A proline set into a helix offers a binder something unusual: a small, rigid, nonpolar ring on an otherwise regular backbone. One such ring lies in this site on a DUF2538 domain-containing protein from Staphylococcaceae, and the binder facing it is a 123-residue nanobody. Every structure and outcome here comes from prediction, with no experiment behind it.

Target sequence: MRKSYDKVTNIHEMMDNLEELIKNSNQPKIENEYFYLNHEHKELYLSLRSYFSESENNPSVDAACYITAIPEIYEVVNIFDHIFPLDWINHNGKLSDEFKKLRPHMQYIALAAAEASNIKFNTRPALSLGMDYWNIEQLKVFWQYTIIRRKNAM

Starting nanobody: QVQLVETGGGLVQAGGSLRLSCAASGSSKRIRFMGWFRQAPGKEREFVATIELPLDLDYYADSVKGRFTISRDNGKNMVYLQMHSLKPEDTAIYYCAADSPGGDNDPYDFPYWGQGTQVTVSS

Backbone model:
């Protein structure tokens, strides 16, 4: 919809209108600069952030949304049954059937994020496993998770 | 290099039980999966069971679910296949297999294999 300025009557009004346009211009949001596996990962992440509204002020929830929004993960999870975006990993104290469907590198990414959120199992530490097996793209995913997780520590 | 040696094969009557063992030796520190495959005469090799060692997750072919159990020795480098309720169609050479640490996207890409052990189930 086009905004009209046809009836600006003095310089002060013109300057006020311009300042308001500049202030209301879209500033780049920090999440537009995050690393994403693909466009679908970004779209799912923004959708999950909207669904888990406390993610706005809670980096733990925000970072969990980023991990669960990975398309390979999102496809096997019914996220809307859960209060925390990584809760799907745990079923009655054990690694869930959804988790078992994931390929190993995604298992290690999801489990490392869960461990950082105090969702723990009697298994070898997933971060240690990931450091041995992740390729560069997978390392970028986990690095981006850590940045989101710690965004308020700055 | 990983070397795998199977033991425990033999002749058993239908309905019986058998336990196979697989010992891994060599530089196996980063093996993620060890498992069992079988090959009946004139058929292609088929998946039976695998265990994901770092997380202790077990996976089974539908034909053996509820009858076979894969497990590992916490003392290391030993994997077992406990078979119950054996059927004549379970007759095959059973092979132990291990994955390569670099093949993380296909849990059934197994470059290391044992010599096989014969399991024969008679009626």
């Amino acid at each position: 919809m086009r905004k009209s300025y046809d009836k600006v009557t003095n310089i002060h009004e013109m300057m006020d209108n311009l300042e308001e346009l500049i202030k209301n211009s879209n500033q780049p949001k920090i999440e537009n600069e995050y690393f994403y596996l693909n466009h679908e990962h970004k779209e799912l992440y923004l959708s999950l952030r909207s669904y888990f509204s406390e993610s706005e002020n809670n980096p733990s929830v925000d970072a969990a949304c980023y991990i669960t929004a990975i398309p390979e993960i999102y496809e096997v999870v019914n996220i809307f049954d859960h209060i925390f975006p990584l809760d799907w990993i745990n079923h009655n104290g054990k690694l869930s059937d959804e988790f078992k469907k994931l390929r190993p590198h995604m298992q290690y990414i999801a489990l490392a994020a869960a461990e950082a959120s105090n969702i723990k199992f009697n298994t070898r530490p997933a971060l240690s496993l990931g450091m041995d097996y992740w390729n560069i793209e997978q390392l970028k995913v986990f690095w981006q998770y850590t940045i989101i997780r710690r965004k308020n520590a700055m | 290099q990983v070397q795998l040696v199977e033991t425990g094969g033999g002749l058993v009557q239908a309905g019986g039980s058998l336990r196979l063992s697989c010992a891994a030796s060599g530089s196996s520190k980063r093996i993620r999966f060890m498992g069992w495959f079988r090959q009946a005469p004139g058929k292609e090799r088929e998946f039976v069971a695998t265990i994901e060692l770092p997380l202790d997750l077990d996976y089974y072919a539908d034909s053996v679910k509820g009858r076979f159990t894969i497990s590992r020795d916490n003392g290391k480098n030993m994997v077992y296949l406990q078979m119950h309720s054996l059927k004549p169609e379970d007759t095959a050479i059973y092979y132990c297999a291990a994955d390569s640490p670099g093949g993380d996207n296909d849990p059934y890409d197994f470059p290391y294999w044992g010599q096989g052990t014969q399991v024969t189930v008679s009626s």

Numbering runs sequentially along each chain, without an antibody scheme. The proline is target P104, and the nanobody's F33 rests on it. Also in CDR1, R30 forms a salt bridge with target D132, and R32 lies against target Y133. CDR2 supplies the other contacts, through P54, L55 and L57 to Y59. Each round is built on and compared with the best design so far, called the reference.

Round 1 makes the replacement P101G in CDR3, where the proline has no lasting contact with the target. Predicted affinity is lower, and the starting design remains the reference. The variant has no reliably modelled binding position. Proline restricts a backbone and glycine frees it, so the loop may have lost useful stiffness.

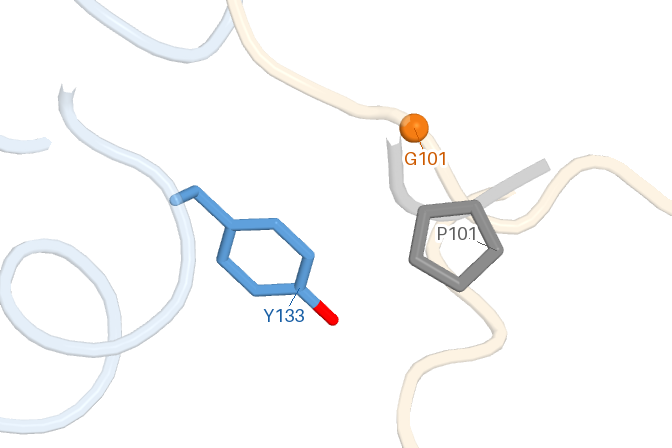
P101G near target Y133, with the variant laid onto the earlier pose, the old side chain in gray, the new in orange and the target in blue. Each close-up shows one of several predicted models, with close polar atoms joined by dashes; the discussion ignores those that don't recur across predictions.

Round 2 tries E52Q+P54N in CDR2. E52 only grazes target P104, Q107 and Y108, while P54 sits against target L129. The pair outperforms the reference in silico and is carried forward. Q52 hydrogen-bonds to target Q107 and Y108, and N54 bonds to target Y108 and R124 while keeping the L129 contact. Amides can both donate and accept hydrogen bonds, which probably suits this polar patch, though the credit cannot be divided between the two replacements.

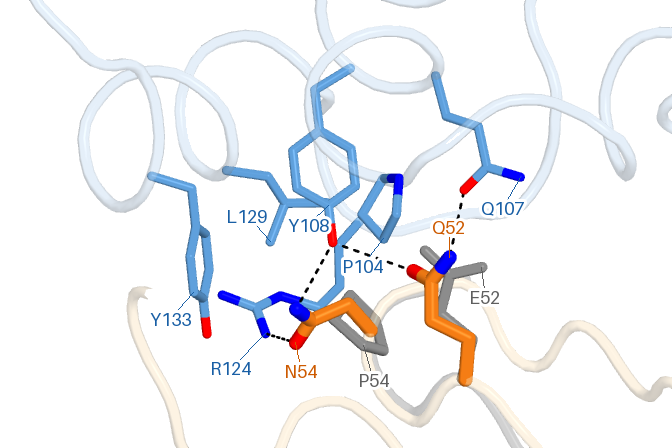
E52Q+P54N with target P104, Q107, Y108, R124, L129 and Y133.

Round 3 combines R30K+Y59D. In the current reference, R30 lies against target Y133. Y59 rests on target K100 and hydrogen-bonds to that residue's backbone and to target Q107. Computed binding goes down sharply, and both replacements are dropped. No dependable pose emerges. An aspartate might seem a good partner for a lysine, but it probably lacks the reach and broad surface of the tyrosine.

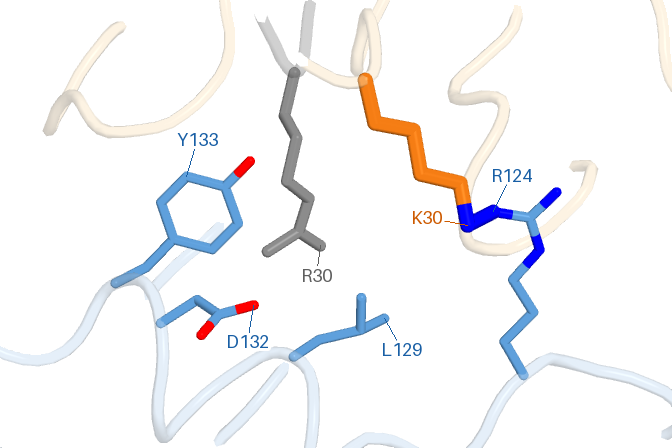
R30K, one of this round's replacements, with target R124, L129, D132 and Y133.

Round 4 takes R30K alone, exchanging the arginine against target Y133 for another long, positive side chain. Predicted affinity is about the same, so the reference keeps R30. The lysine only brushes Y133, which suggests that close packing here matters little. It also points to Y59D as the likely source of the previous round's loss.

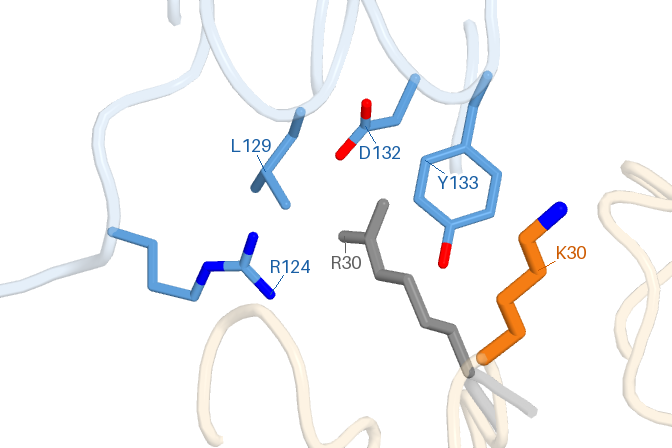
R30K with target R124, L129, D132 and Y133.

Round 5 turns to L55Y. This CDR2 leucine nestles among target F99, Y108, L111, T123 and L129, a largely hydrophobic cluster. The replacement is computed to be strongly unfavorable, and leucine stays. The complex can no longer be modelled with confidence. A plausible reading is that the space fits a branched aliphatic group but cannot accommodate a longer, rigid ring with a polar tip.

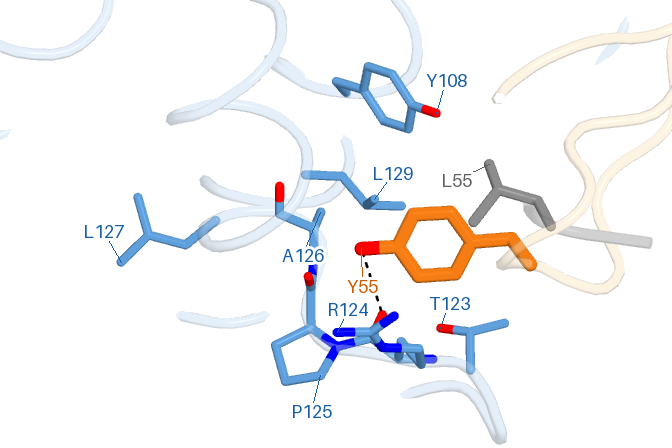
L55Y with target Y108, T123, R124, P125, A126, L127 and L129.

Round 6 makes the same exchange two positions along, L57Y, where the leucine touches target L95, F99 and K100. The variant underperforms badly in silico and is set aside. Its placement on the target is uncertain, so there are no new contacts to read, but the ring may be too bulky for this patch.

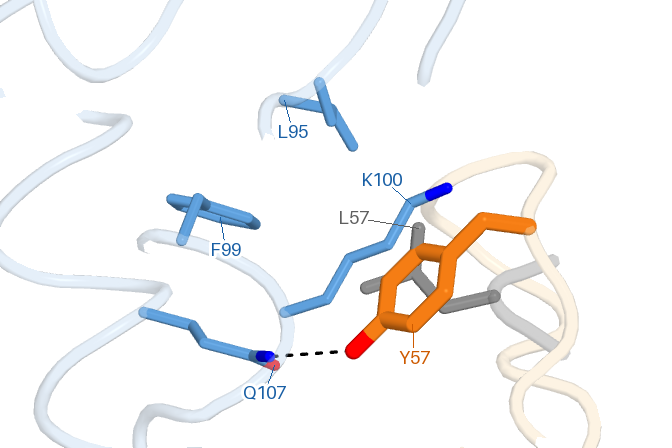
L57Y with target L95, F99, K100 and Q107.

Round 7 brings R32S to CDR1, shortening the side chain that lies against target Y133. Computed binding goes up, and this design becomes the reference. S32 now touches target P104, and the nanobody's N54 gains a hydrogen bond to target Y133, although its D58 loses a salt bridge with target K100. Removing the long arginine may leave room for Y133 to meet the asparagine.

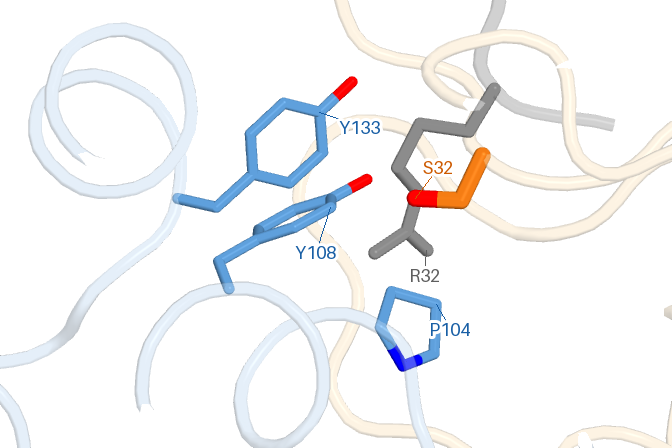
R32S with target P104, Y108 and Y133.

Round 8 pairs Q52E+D58E. Q52 hydrogen-bonds to target Q107 and Y108, and D58 uses its backbone to bond to target K100. Predicted affinity is much lower, and neither replacement is kept. E58 retains the backbone bond, but E52 holds only Y108. In CDR1, R30 loses a backbone bond to target Y133 and S32 leaves target P104. Glutamate lacks glutamine's side-chain donor, which could explain the missing Q107 bond, but D58E may share the blame.

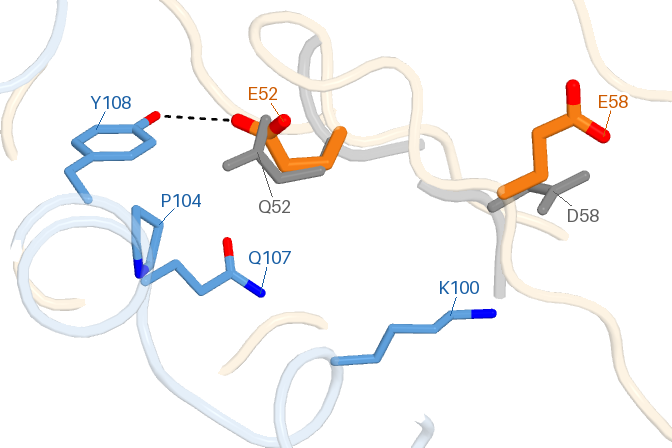
Q52E+D58E with target K100, P104, Q107 and Y108.

Round 9 introduces two isoleucines, S32I+L57I. The serine touches target P104, and the leucine covers target L95, F99 and K100. Together they are computed to be highly unfavorable, leaving the reference unchanged. No trustworthy pose is found. Isoleucine branches close to the backbone, so it could crowd position 32, misfit at 57, or both.

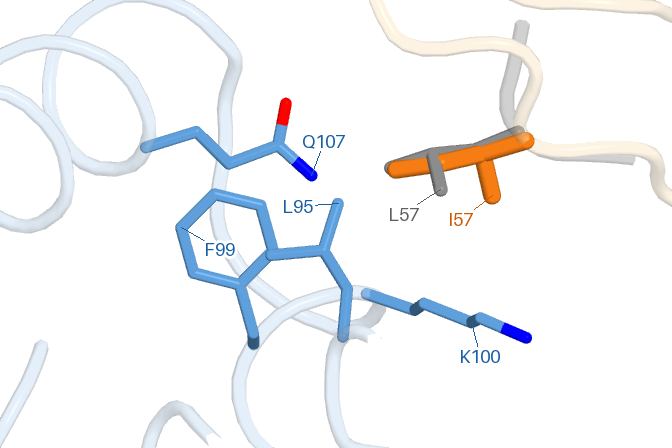
L57I, one of this round's replacements, with target L95, F99, K100 and Q107.

Round 10 adds a hydroxyl to the ring resting on target P104, with F33Y. Predicted affinity is higher, and the tyrosine joins the reference. Y33 still lies on the proline, a common pairing for aromatic rings. The added contact is in CDR3, where the nanobody's D104 hydrogen-bonds to the backbone of target H105. No bond from the new hydroxyl to the target appears, so the benefit may be indirect.

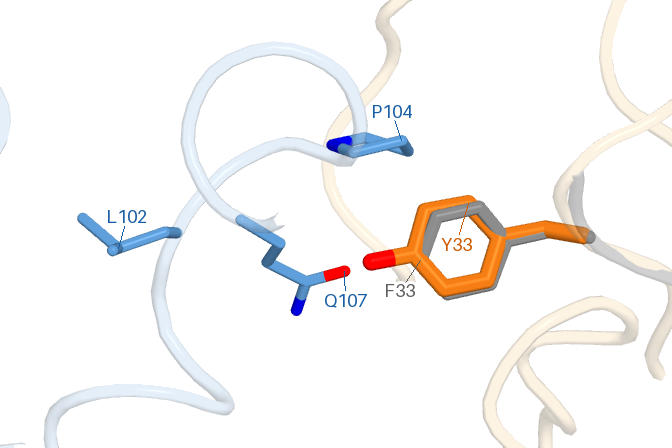
F33Y with target L102, P104 and Q107.

Round 11 tests G103Y in CDR3, at a glycine whose backbone hydrogen-bonds to target H105. Computed binding goes down, so glycine is retained. Y103 finds no persistent partner, and the neighboring nanobody D104 loses its bond to the H105 backbone. The loop probably needs glycine's small size or unusual backbone angles to lie against this helix.

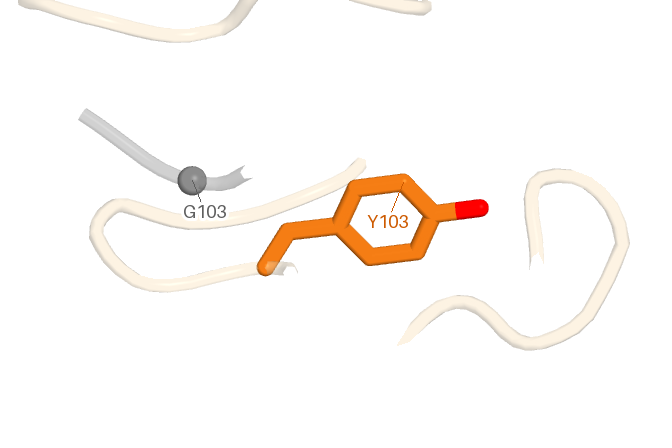
G103Y, with no target residue close enough to be drawn.

Round 12 revisits P101G on the current reference, where the proline still makes no regular contact with the target. The replacement is computed to be unfavorable and is discarded. G101 also stays clear of the target, but its neighbors rearrange. The nanobody's G103 and D104 gain backbone bonds to target H105 and R103, respectively, while D104 loses both its packing on H105 and its bond to that residue's backbone. As in round 1, the proline seems to matter by shaping the loop.

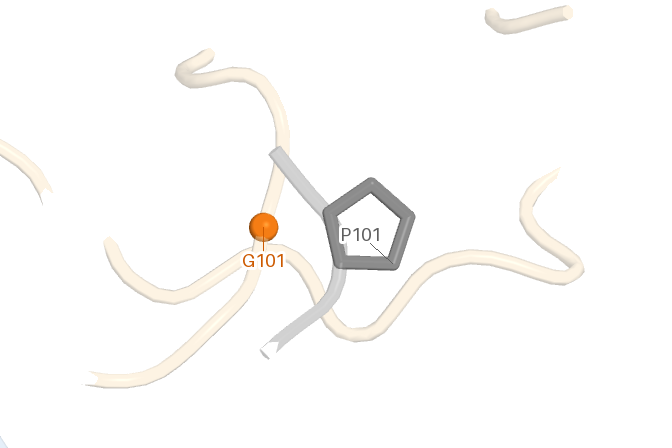
P101G, with no target residue within drawing range.

Round 13 swaps the aromatic ring on target P104 for an aliphatic group, Y33L. This underperforms the reference in silico, and tyrosine stays. L33 still touches the proline, but the nanobody shifts. Its S32 picks up target Y108 and Y133, and its Y59 meets target D97, while R30 and N54 lose their hold on target Y133. The flat ring may help set the angle of the whole binder.

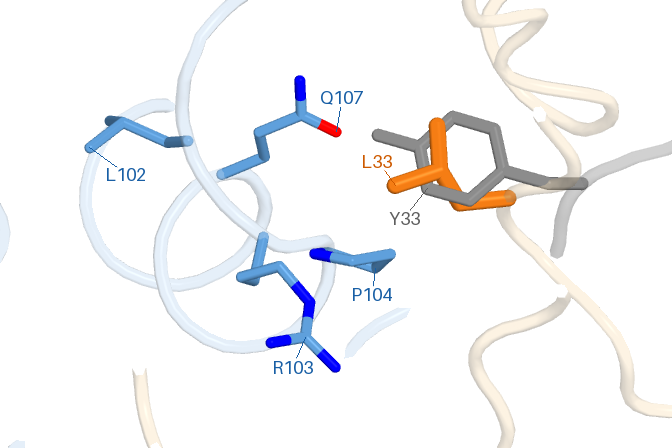
Y33L with target L102, R103, P104 and Q107.

Round 14 is K29G, at a CDR1 lysine with no consistent target contact. Computed binding is essentially level, and the reference is unchanged. The glycine does not engage the target either. The nanobody's S32 gains a hydrogen bond to target Y108, with no evident benefit. Unlike P101, this side chain appears dispensable.

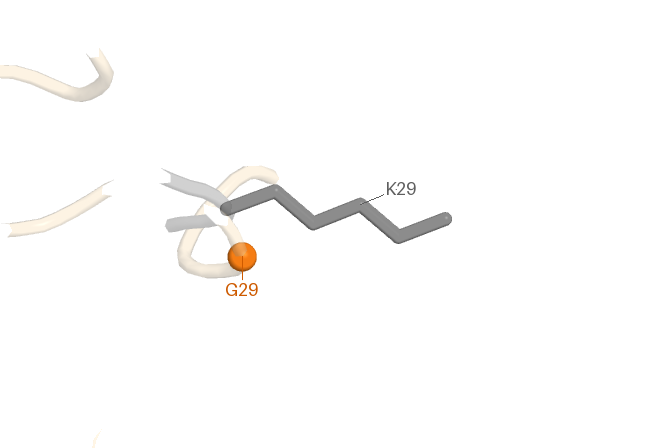
K29G, with no target residue near enough to show.

Round 15 tries L55K, at the leucine now surrounded by target F99, Q107, Y108, L111 and T123. Predicted affinity is far lower, and the replacement is rejected. The modelling settles on no convincing pose. Burying a charge among mostly nonpolar neighbors is costly, and together with L55Y this suggests a need for a compact, wholly hydrophobic side chain.

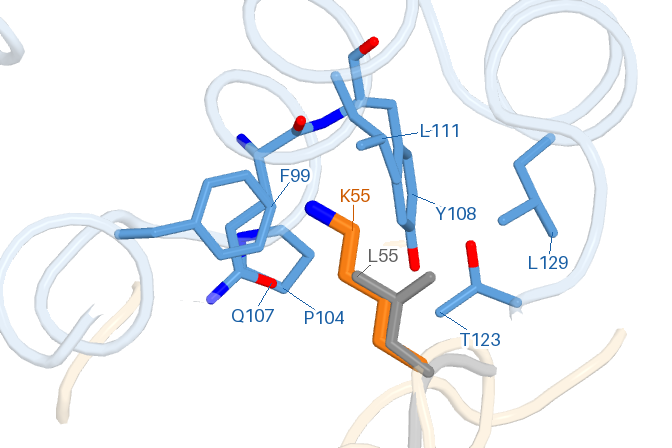
L55K with target F99, P104, Q107, Y108, L111, T123 and L129, the variant laid onto the earlier pose.

Round 16 joins P101G+G103Y. The proline has no stable target contact, and the glycine's backbone bonds to target H105. Computed binding goes down steeply, more than with either replacement alone, and the pair is dropped. Both new residues merely skim target Y133, while the nanobody's D104 loses its packing on target R103 and H105 and its bond to the H105 backbone. The two disturbances to CDR3 appear to compound.

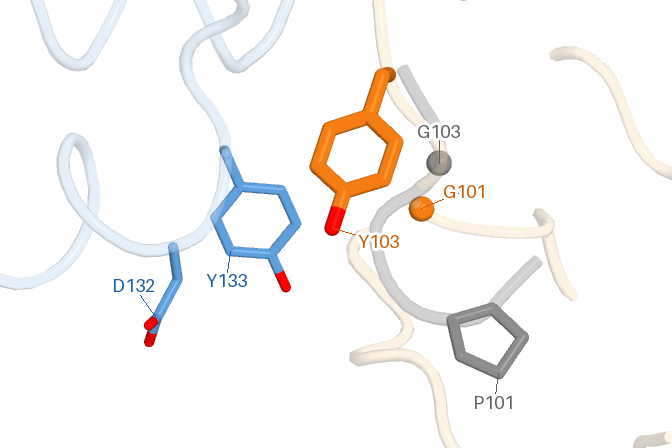
P101G+G103Y with target D132 and Y133, the old binder laid onto the new pose.

Round 17 tests R30K+P101G. R30 lies against target Y133 and bonds to it through the backbone, while P101 has no enduring contact. The combination underperforms in silico and is not adopted. K30 keeps both Y133 interactions and adds a salt bridge with target D132. In CDR3, G103 gains a backbone-to-backbone bond with target H105, but D104 loses its packing on target R103 and its bond to the H105 backbone. Given the single replacements, P101G is the likelier cause, and the salt bridge does not make up for it.

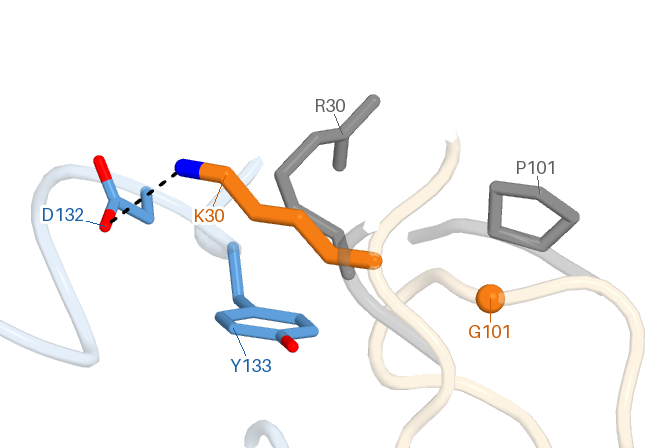
R30K+P101G with target D132 and Y133.

The best design is the reference from round 10, carrying R32S+F33Y+E52Q+P54N. Its predicted affinity is far higher than that of the start, and its interface is modelled with confidence.

Final nanobody: QVQLVETGGGLVQAGGSLRLSCAASGSSKRISYMGWFRQAPGKEREFVATIQLNLDLDYYADSVKGRFTISRDNGKNMVYLQMHSLKPEDTAIYYCAADSPGGDNDPYDFPYWGQGTQVTVSS

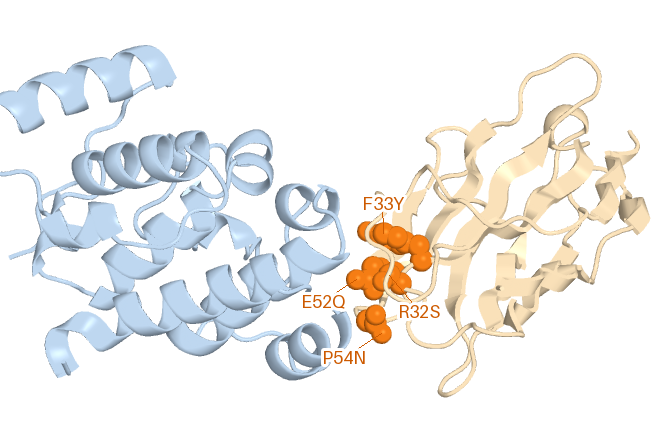
The whole final complex, with the target in pale blue, the nanobody in pale orange and the side chains that differ from the start as orange spheres.

Against this target, the predictions favor a hydrophobic anchor with polar contacts around it. The anchor is leucine at nanobody positions 55 and 57, covering target L95, F99, Y108 and L111. Beside it, they favor amides at 52 and 54, bonding to target Q107, Y108, R124 and Y133, and tyrosine at 59 along target K100. At target P104, the preferred partners are a small serine at 32 and a tyrosine ring at 33.

In CDR3, they favor keeping P101 and G103, in a loop that brings the nanobody's D104 into a salt bridge with target R103 and hydrogen bonds with target H105. Positions 29 and 30 look more forgiving. The changes to avoid, by these predictions, are tyrosine at either anchor leucine, a positive charge at 55, leucine at 33, and a loosened 101 or bulky 103. Acidic residues at 52 and 59 also look risky, although both were judged only alongside other replacements.